A phenylalanine on a β-strand of subunit D of bacterial DNA polymerase V lies at the centre of the site considered here. Together with a tryptophan and a leucine it forms a hydrophobic patch, bordered by an accessible strand edge, short helices and loops bearing charged side chains.

The target sequence is: MAAGFPSPADDHLEGKLDLHELMVKRPAATFFCRADGDSMTGAGIHSGDLLVVDRSVQPHDGDIVVATLDGGLTVKTLRKTEDGWELASANPDYPSFPVDPDDGVQIWGVVTFAVSSLTKR

The starting design, an 88-residue minibinder, is: MTLEERLREIVREAEREYPGLEVALELEYGERRVYVFIALRRGGRVLPLYFPAYPRDPEKMSEEEKVEAFRGHLELAIEMLAMLRPQR

Structure prediction before any mutation:
């Protein structure tokens, strides 16, 4: 018998896929919402996409975040600039806004997944 | 008290503390998860958020941890709802 090889009981364990476990690492720190509009199409996020948002993830440069803007929730790219941080769209027709990335009242969490339905129904 | 009774009491406490707040709570037990459906509205505002299920296995998430996670989710939802404009 060849030593160190997996037993038959280990065969194909990686074939088990559970999307909730894949996308929700910490349920208590996670919420879902829908993207609305076209401001993030340059990042591959389209209107109606389901977003998985994780509040336990520290925002970094280039992360996509859910933030409060003008009395509504919006999705933006957190971008480091020469003198600070800003919330930017992935669409050049939209302005950017300065932000403090540690402000939990303005940034609600980091988007870790975007799920698009590709059927038209 | 059951988990559901504990969560409904938390909802009742929130509705007493925030006049006009309406919370719909439904629980559904699957084999691996407890699905906790929450819909919030207040003063013409509707929260556009959803929350994930909790693991049913008490070794992954105890009943006390579920209660505290729900309390945290509800508090987050109320804070976010307060930041939204009323729908017209």

All structures and outcomes described here are computed predictions, and none has been measured. Each candidate is made from the baseline, the best design up to that point, and is compared with it.

The first candidate combines L76D and R85L. In the binder's second helix, L76 rests against target F31, R55 and W108, while loop residue R85 hydrogen-bonds to the backbone of target D70 and G71. The variant's affinity is estimated to be far lower than that of the baseline. No reliable bound arrangement emerges. A carboxylate beside aromatic rings is plausibly costly, but its effect cannot be separated from that of R85L.

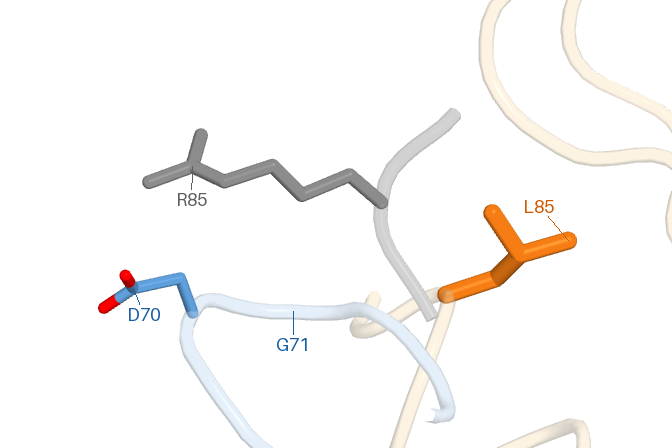
R85L near target D70 and G71, with the variant laid onto the earlier design's pose, the old side chain in gray, the new in orange and target residues in blue. These views use one predicted model apiece and draw its polar contacts as dashes; some don't hold up in repeat predictions, and the text doesn't count them.

L84S alters a binder loop residue that lies against target G72 and L73. The predicted consequence is greatly weakened binding. The binder can no longer be placed with confidence, which suggests that serine is too small and polar to stand in for leucine here.

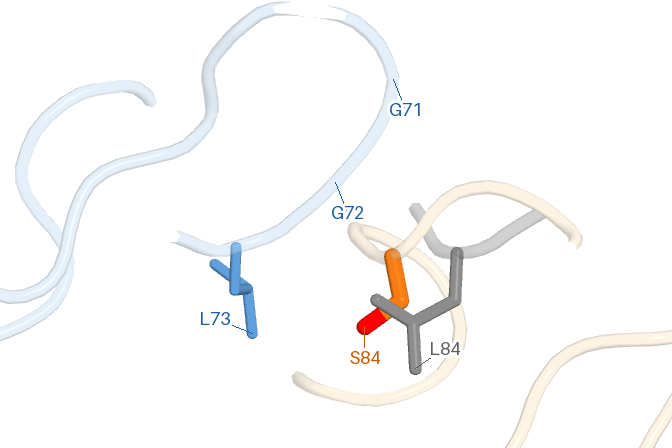
L84S beside target G71, G72 and L73.

P52W replaces a proline in the binder's fourth strand that touches target V24, P27, T30 and F32. If it is applied, binding is expected to fall sharply. The complex has no well-defined geometry, possibly because the bulky indole cannot fit where the compact proline sits.

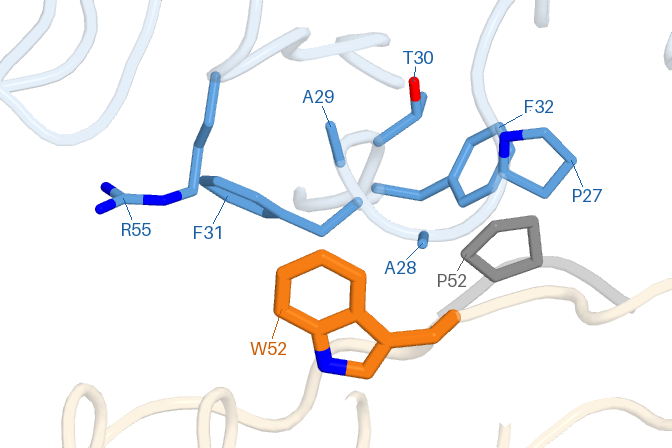
P52W among target residues P27 to F32 and R55.

With L84R, the binder leucine that meets target G72 and L73 becomes an arginine. Affinity is estimated to lie far below that of the baseline, and no dependable pose is found. Since a small polar residue and a long charged one fare alike, the likely requirement is the leucine's nonpolar character and shape.

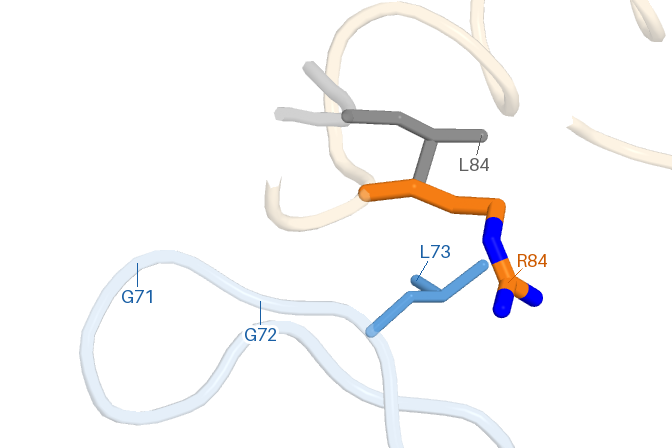
L84R beside target G71, G72 and L73.

F51I changes a fourth-strand residue of the binder that leans on target F31. The modelled consequence is a large loss of binding. The mode of association becomes uncertain; a β-branched isoleucine may be unable to reproduce the reach and flat face of the ring, although it too is hydrophobic.

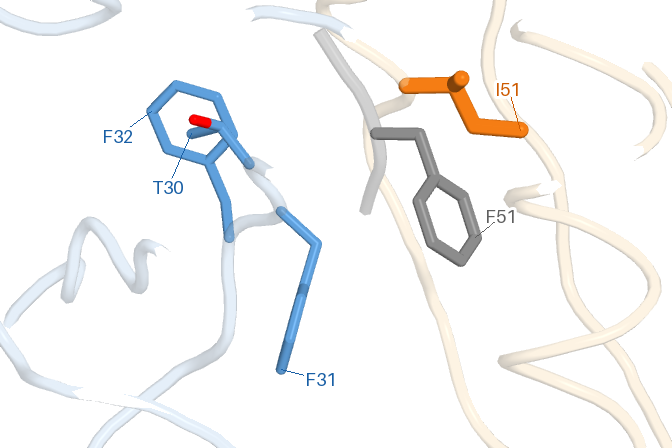
F51I with target T30, F31 and F32.

The next candidate carries R33S, M80L and R85N. Binder R33 pairs with target D18 and touches H20, M80 contacts target F31, L73 and W108, and R85 bonds to the target backbone at D70 and G71. With these replacements, binding is predicted to drop steeply. S33 and N85 make no lasting contact, and L80 keeps L73 and W108 but misses F31. Binder R32 also loses its salt bridge to D18, while binder R45 gains a hydrogen bond to the G71 backbone. The losses are too dispersed to assign to one replacement.

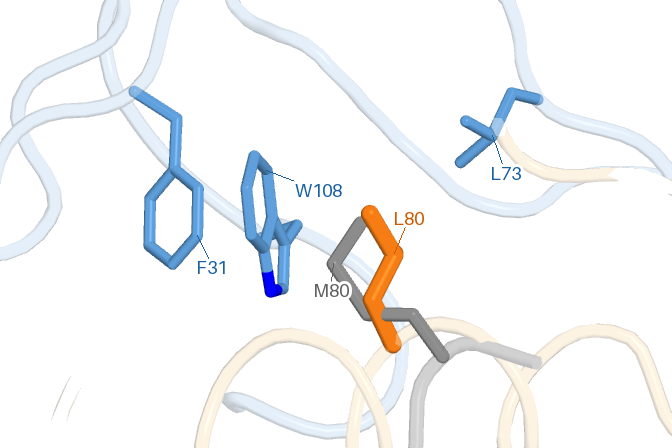
M80L with target F31, L73 and W108.

R33Y, P52M and M83Q are introduced together. Beforehand, binder R33 engages target D18 and H20, P52 sits among target V24, P27, T30 and F32, and M83 touches target T68. This variant's affinity is estimated to be higher than that of the baseline, and all three replacements are carried forward. Y33 lies against H20, M52 meets target F31, and Q83 hydrogen-bonds to T68 while touching target V105.

The strand pairing also shifts. Binder F51 takes over from Y50 the backbone hydrogen bond to target F32, and Y50 succeeds binder L49 against F31. Removing proline, which lacks a backbone NH, may permit this new register, although no replacement is tested alone.

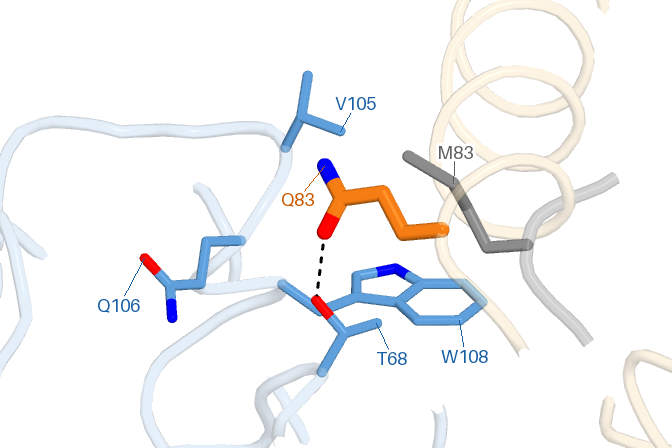
M83Q with target T68, V105, Q106 and W108.

On the new baseline, Y33N and L84W alter binder residues that touch target H20 and target T68 and G72, respectively. The predicted consequence is much weaker binding. N33 still reaches H20 and W84 meets target L73, but binder R85 loses its hydrogen bonds to target D70 and G71, and binder R32 approaches the like-charged target K16. The indole may displace the binder loop, though the smaller residue at position 33 could also contribute.

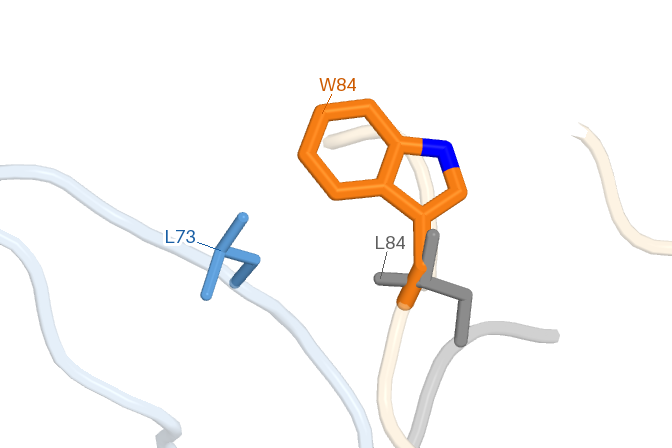
L84W beside target L73, with the old binder laid onto the new pose.

Another candidate joins Y33L, F51L and M80K. Binder Y33 contacts target H20, F51 pairs with target F32 and touches target L50, and M80 rests on target W108. If all three are applied, binding is expected to decline severely. No trustworthy pose remains to show why, but a charge in the hydrophobic patch and the removal of aromatic rings are both plausible causes.

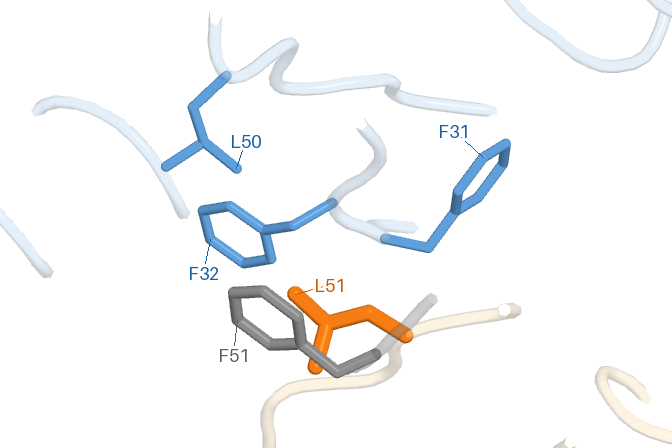
F51L with target F31, F32 and L50, the variant laid onto the earlier design's pose.

M61D and Q83I replace a binder loop methionine lying on target A28 and the glutamine bonded to target T68. Affinity is estimated to be far lower than the baseline's. D61 has no stable partner, and I83 stays against target T68 and V105 without the hydrogen bond. Either the lost nonpolar contact or the lost polar one could be responsible.

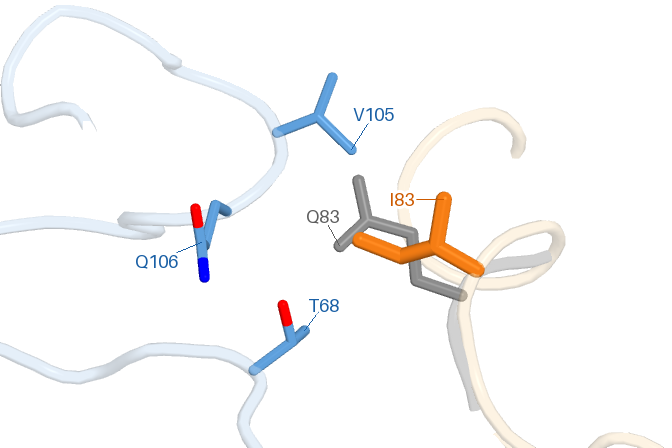
Q83I with target T68, V105 and Q106.

P55E and K60W change a binder proline that touches target P27 and a lysine that forms a salt bridge with target E21. The computed consequence is greatly weakened binding. Neither new side chain engages the target consistently. Loss of the contact between the proline rings may matter, but this pair does not distinguish it from the change at position 60.

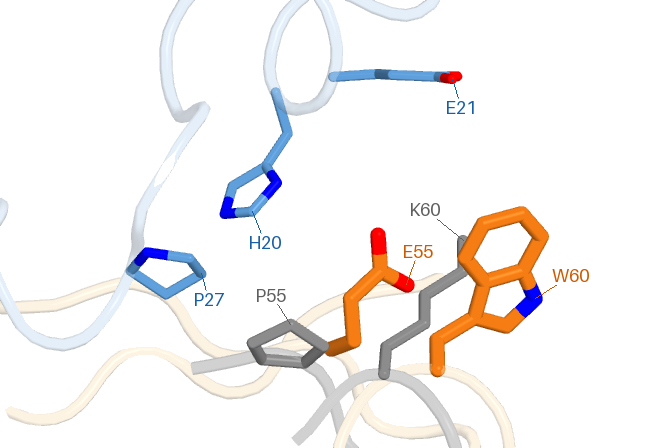
P55E and K60W with target H20, E21 and P27.

L76E acts on a helical binder leucine that, in this baseline, contacts target R55 and V105. With this replacement, binding is predicted to stay about level, and the baseline is retained. E76 forms a salt bridge with R55, which may repay the lost hydrophobic contact. The earlier result with L76D and R85L therefore need not mean that the position excludes acids: aspartate is shorter, and it came with another replacement on a different baseline.

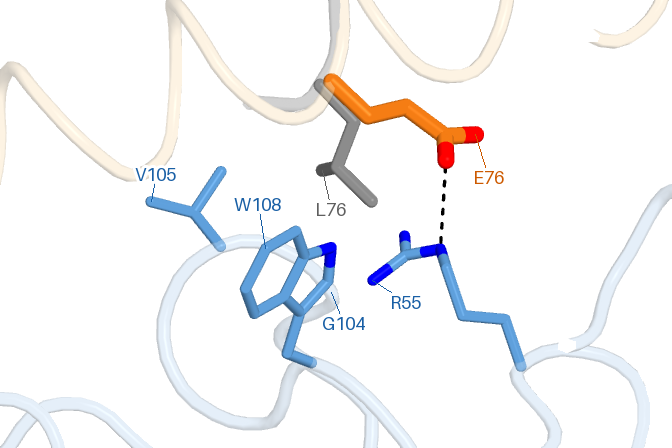
L76E with target R55, G104, V105 and W108.

E59R and K60L fall in a binder loop, where E59 has no persistent target contact and K60 pairs with target E21. The variant's affinity is estimated to exceed that of the baseline, and both replacements are kept. Neither R59 nor L60 holds on to the target, so the contacts do not explain the gain. The lysine's salt bridge is evidently dispensable in this combination.

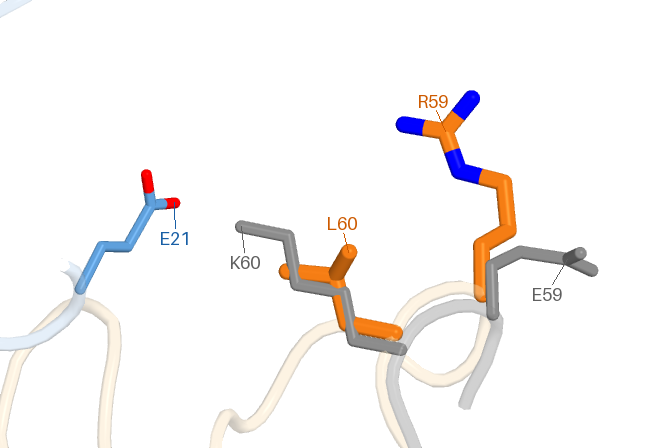
K60L and E59R with target E21.

Y50L replaces the binder tyrosine that now rests on target F31. The predicted consequence is strengthened binding, and this candidate becomes the baseline. Binder L50 keeps the contact with F31, while binder A53 parts from target F32. Leucine may fit the ring more comfortably, although the contacts give no clear reason.

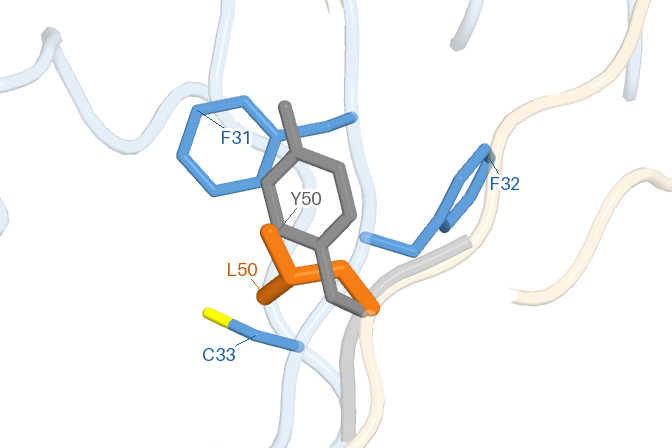
Y50L with target F31, F32 and C33.

M61Q and L76I alter the binder methionine on target P27 and A28 and the leucine on target F31, R55 and W108. If both are applied, binding is expected to go down markedly. Q61 only grazes P27, and I76 retains R55 and W108 but loses F31. Nonpolar contact thins in both places, and either could account for the result.

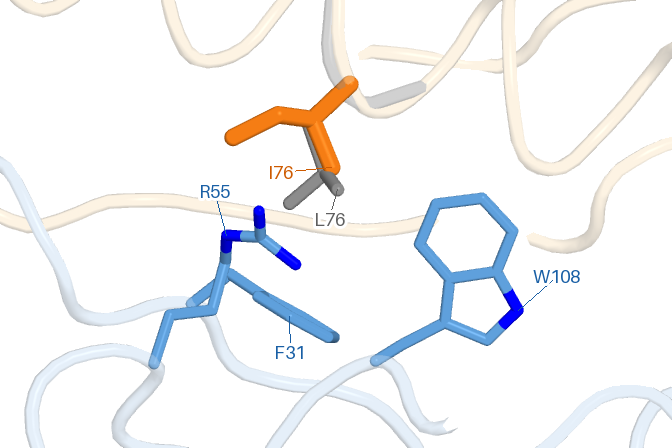
L76I with target F31, R55 and W108.

E79Q removes the charge from a helical binder residue lying against target W108. Affinity is estimated to be close to that of the baseline, which stays unchanged. Q79 makes the same contact, suggesting that the side chain's shape matters more here than its charge.

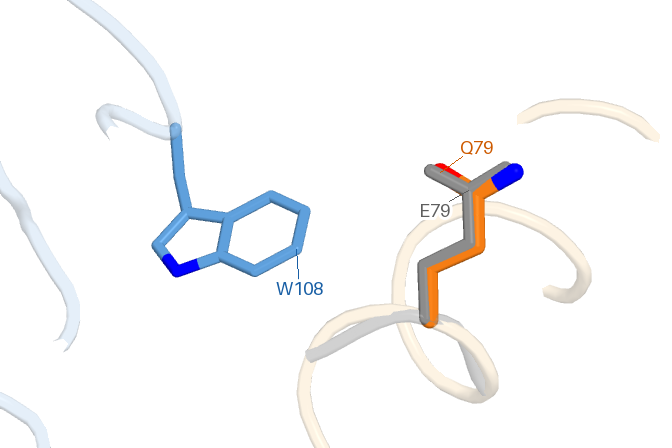
E79Q beside target W108.

Y33T and M80V replace the binder tyrosine on target H20 and the methionine spanning target L73 and W108. The modelled consequence is far weaker binding. T33 still touches H20, but binder Y35 loses its hydrogen bond and contact with that histidine, and V80 reaches only W108. New contacts from binder A53 to target H20 and F32 apparently do not compensate. The short, β-branched side chains probably lack the necessary reach, though their separate effects are unknown.

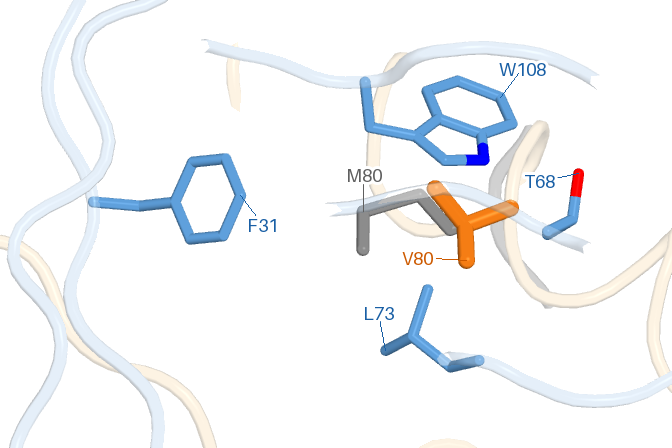
M80V with target F31, T68, L73 and W108.

The best design overall is the Y50L candidate, which carries R33Y, Y50L, P52M, E59R, K60L and M83Q. It is predicted to bind far better than the starting design, and its interface is modelled with confidence.

Its sequence is: MTLEERLREIVREAEREYPGLEVALELEYGERYVYVFIALRRGGRVLPLLFMAYPRDPRLMSEEEKVEAFRGHLELAIEMLAQLRPQR

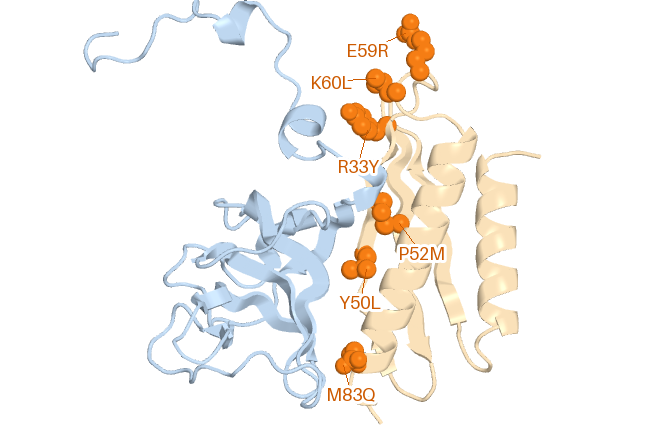
The whole final complex, with the target in pale blue, the binder in pale orange and side chains that differ from the start as orange spheres.

The predictions favor a binder that pairs a strand with target F32 and surrounds target F31 with nonpolar side chains. Binder F51 supplies the backbone pairing, flanked by leucine at position 50 and methionine at 52. From the helix, binder L76 and M80 cover the patch formed by target F31, L73 and W108, with glutamine at 83 beside target T68. The following loop does best with leucine at 84 and with R85 bonded to the target backbone at D70 and G71. Elsewhere, binder Y33 and Y35 meet target H20, binder P55, M61 and H73 cover the target's stretch from P27 to T30, and binder R32 pairs with target D18 and E21.

Glutamate at binder position 76 and glutamine at 79 are tolerated, and a salt bridge from position 60 is not required. The clearest things to avoid, each tested alone on the starting design, are serine or arginine at 84, isoleucine at 51 and tryptophan at 52. Combined replacements argue more tentatively against shortening or charging M80, placing small residues at 33, making P55 or M61 polar, and disturbing the loop around R85.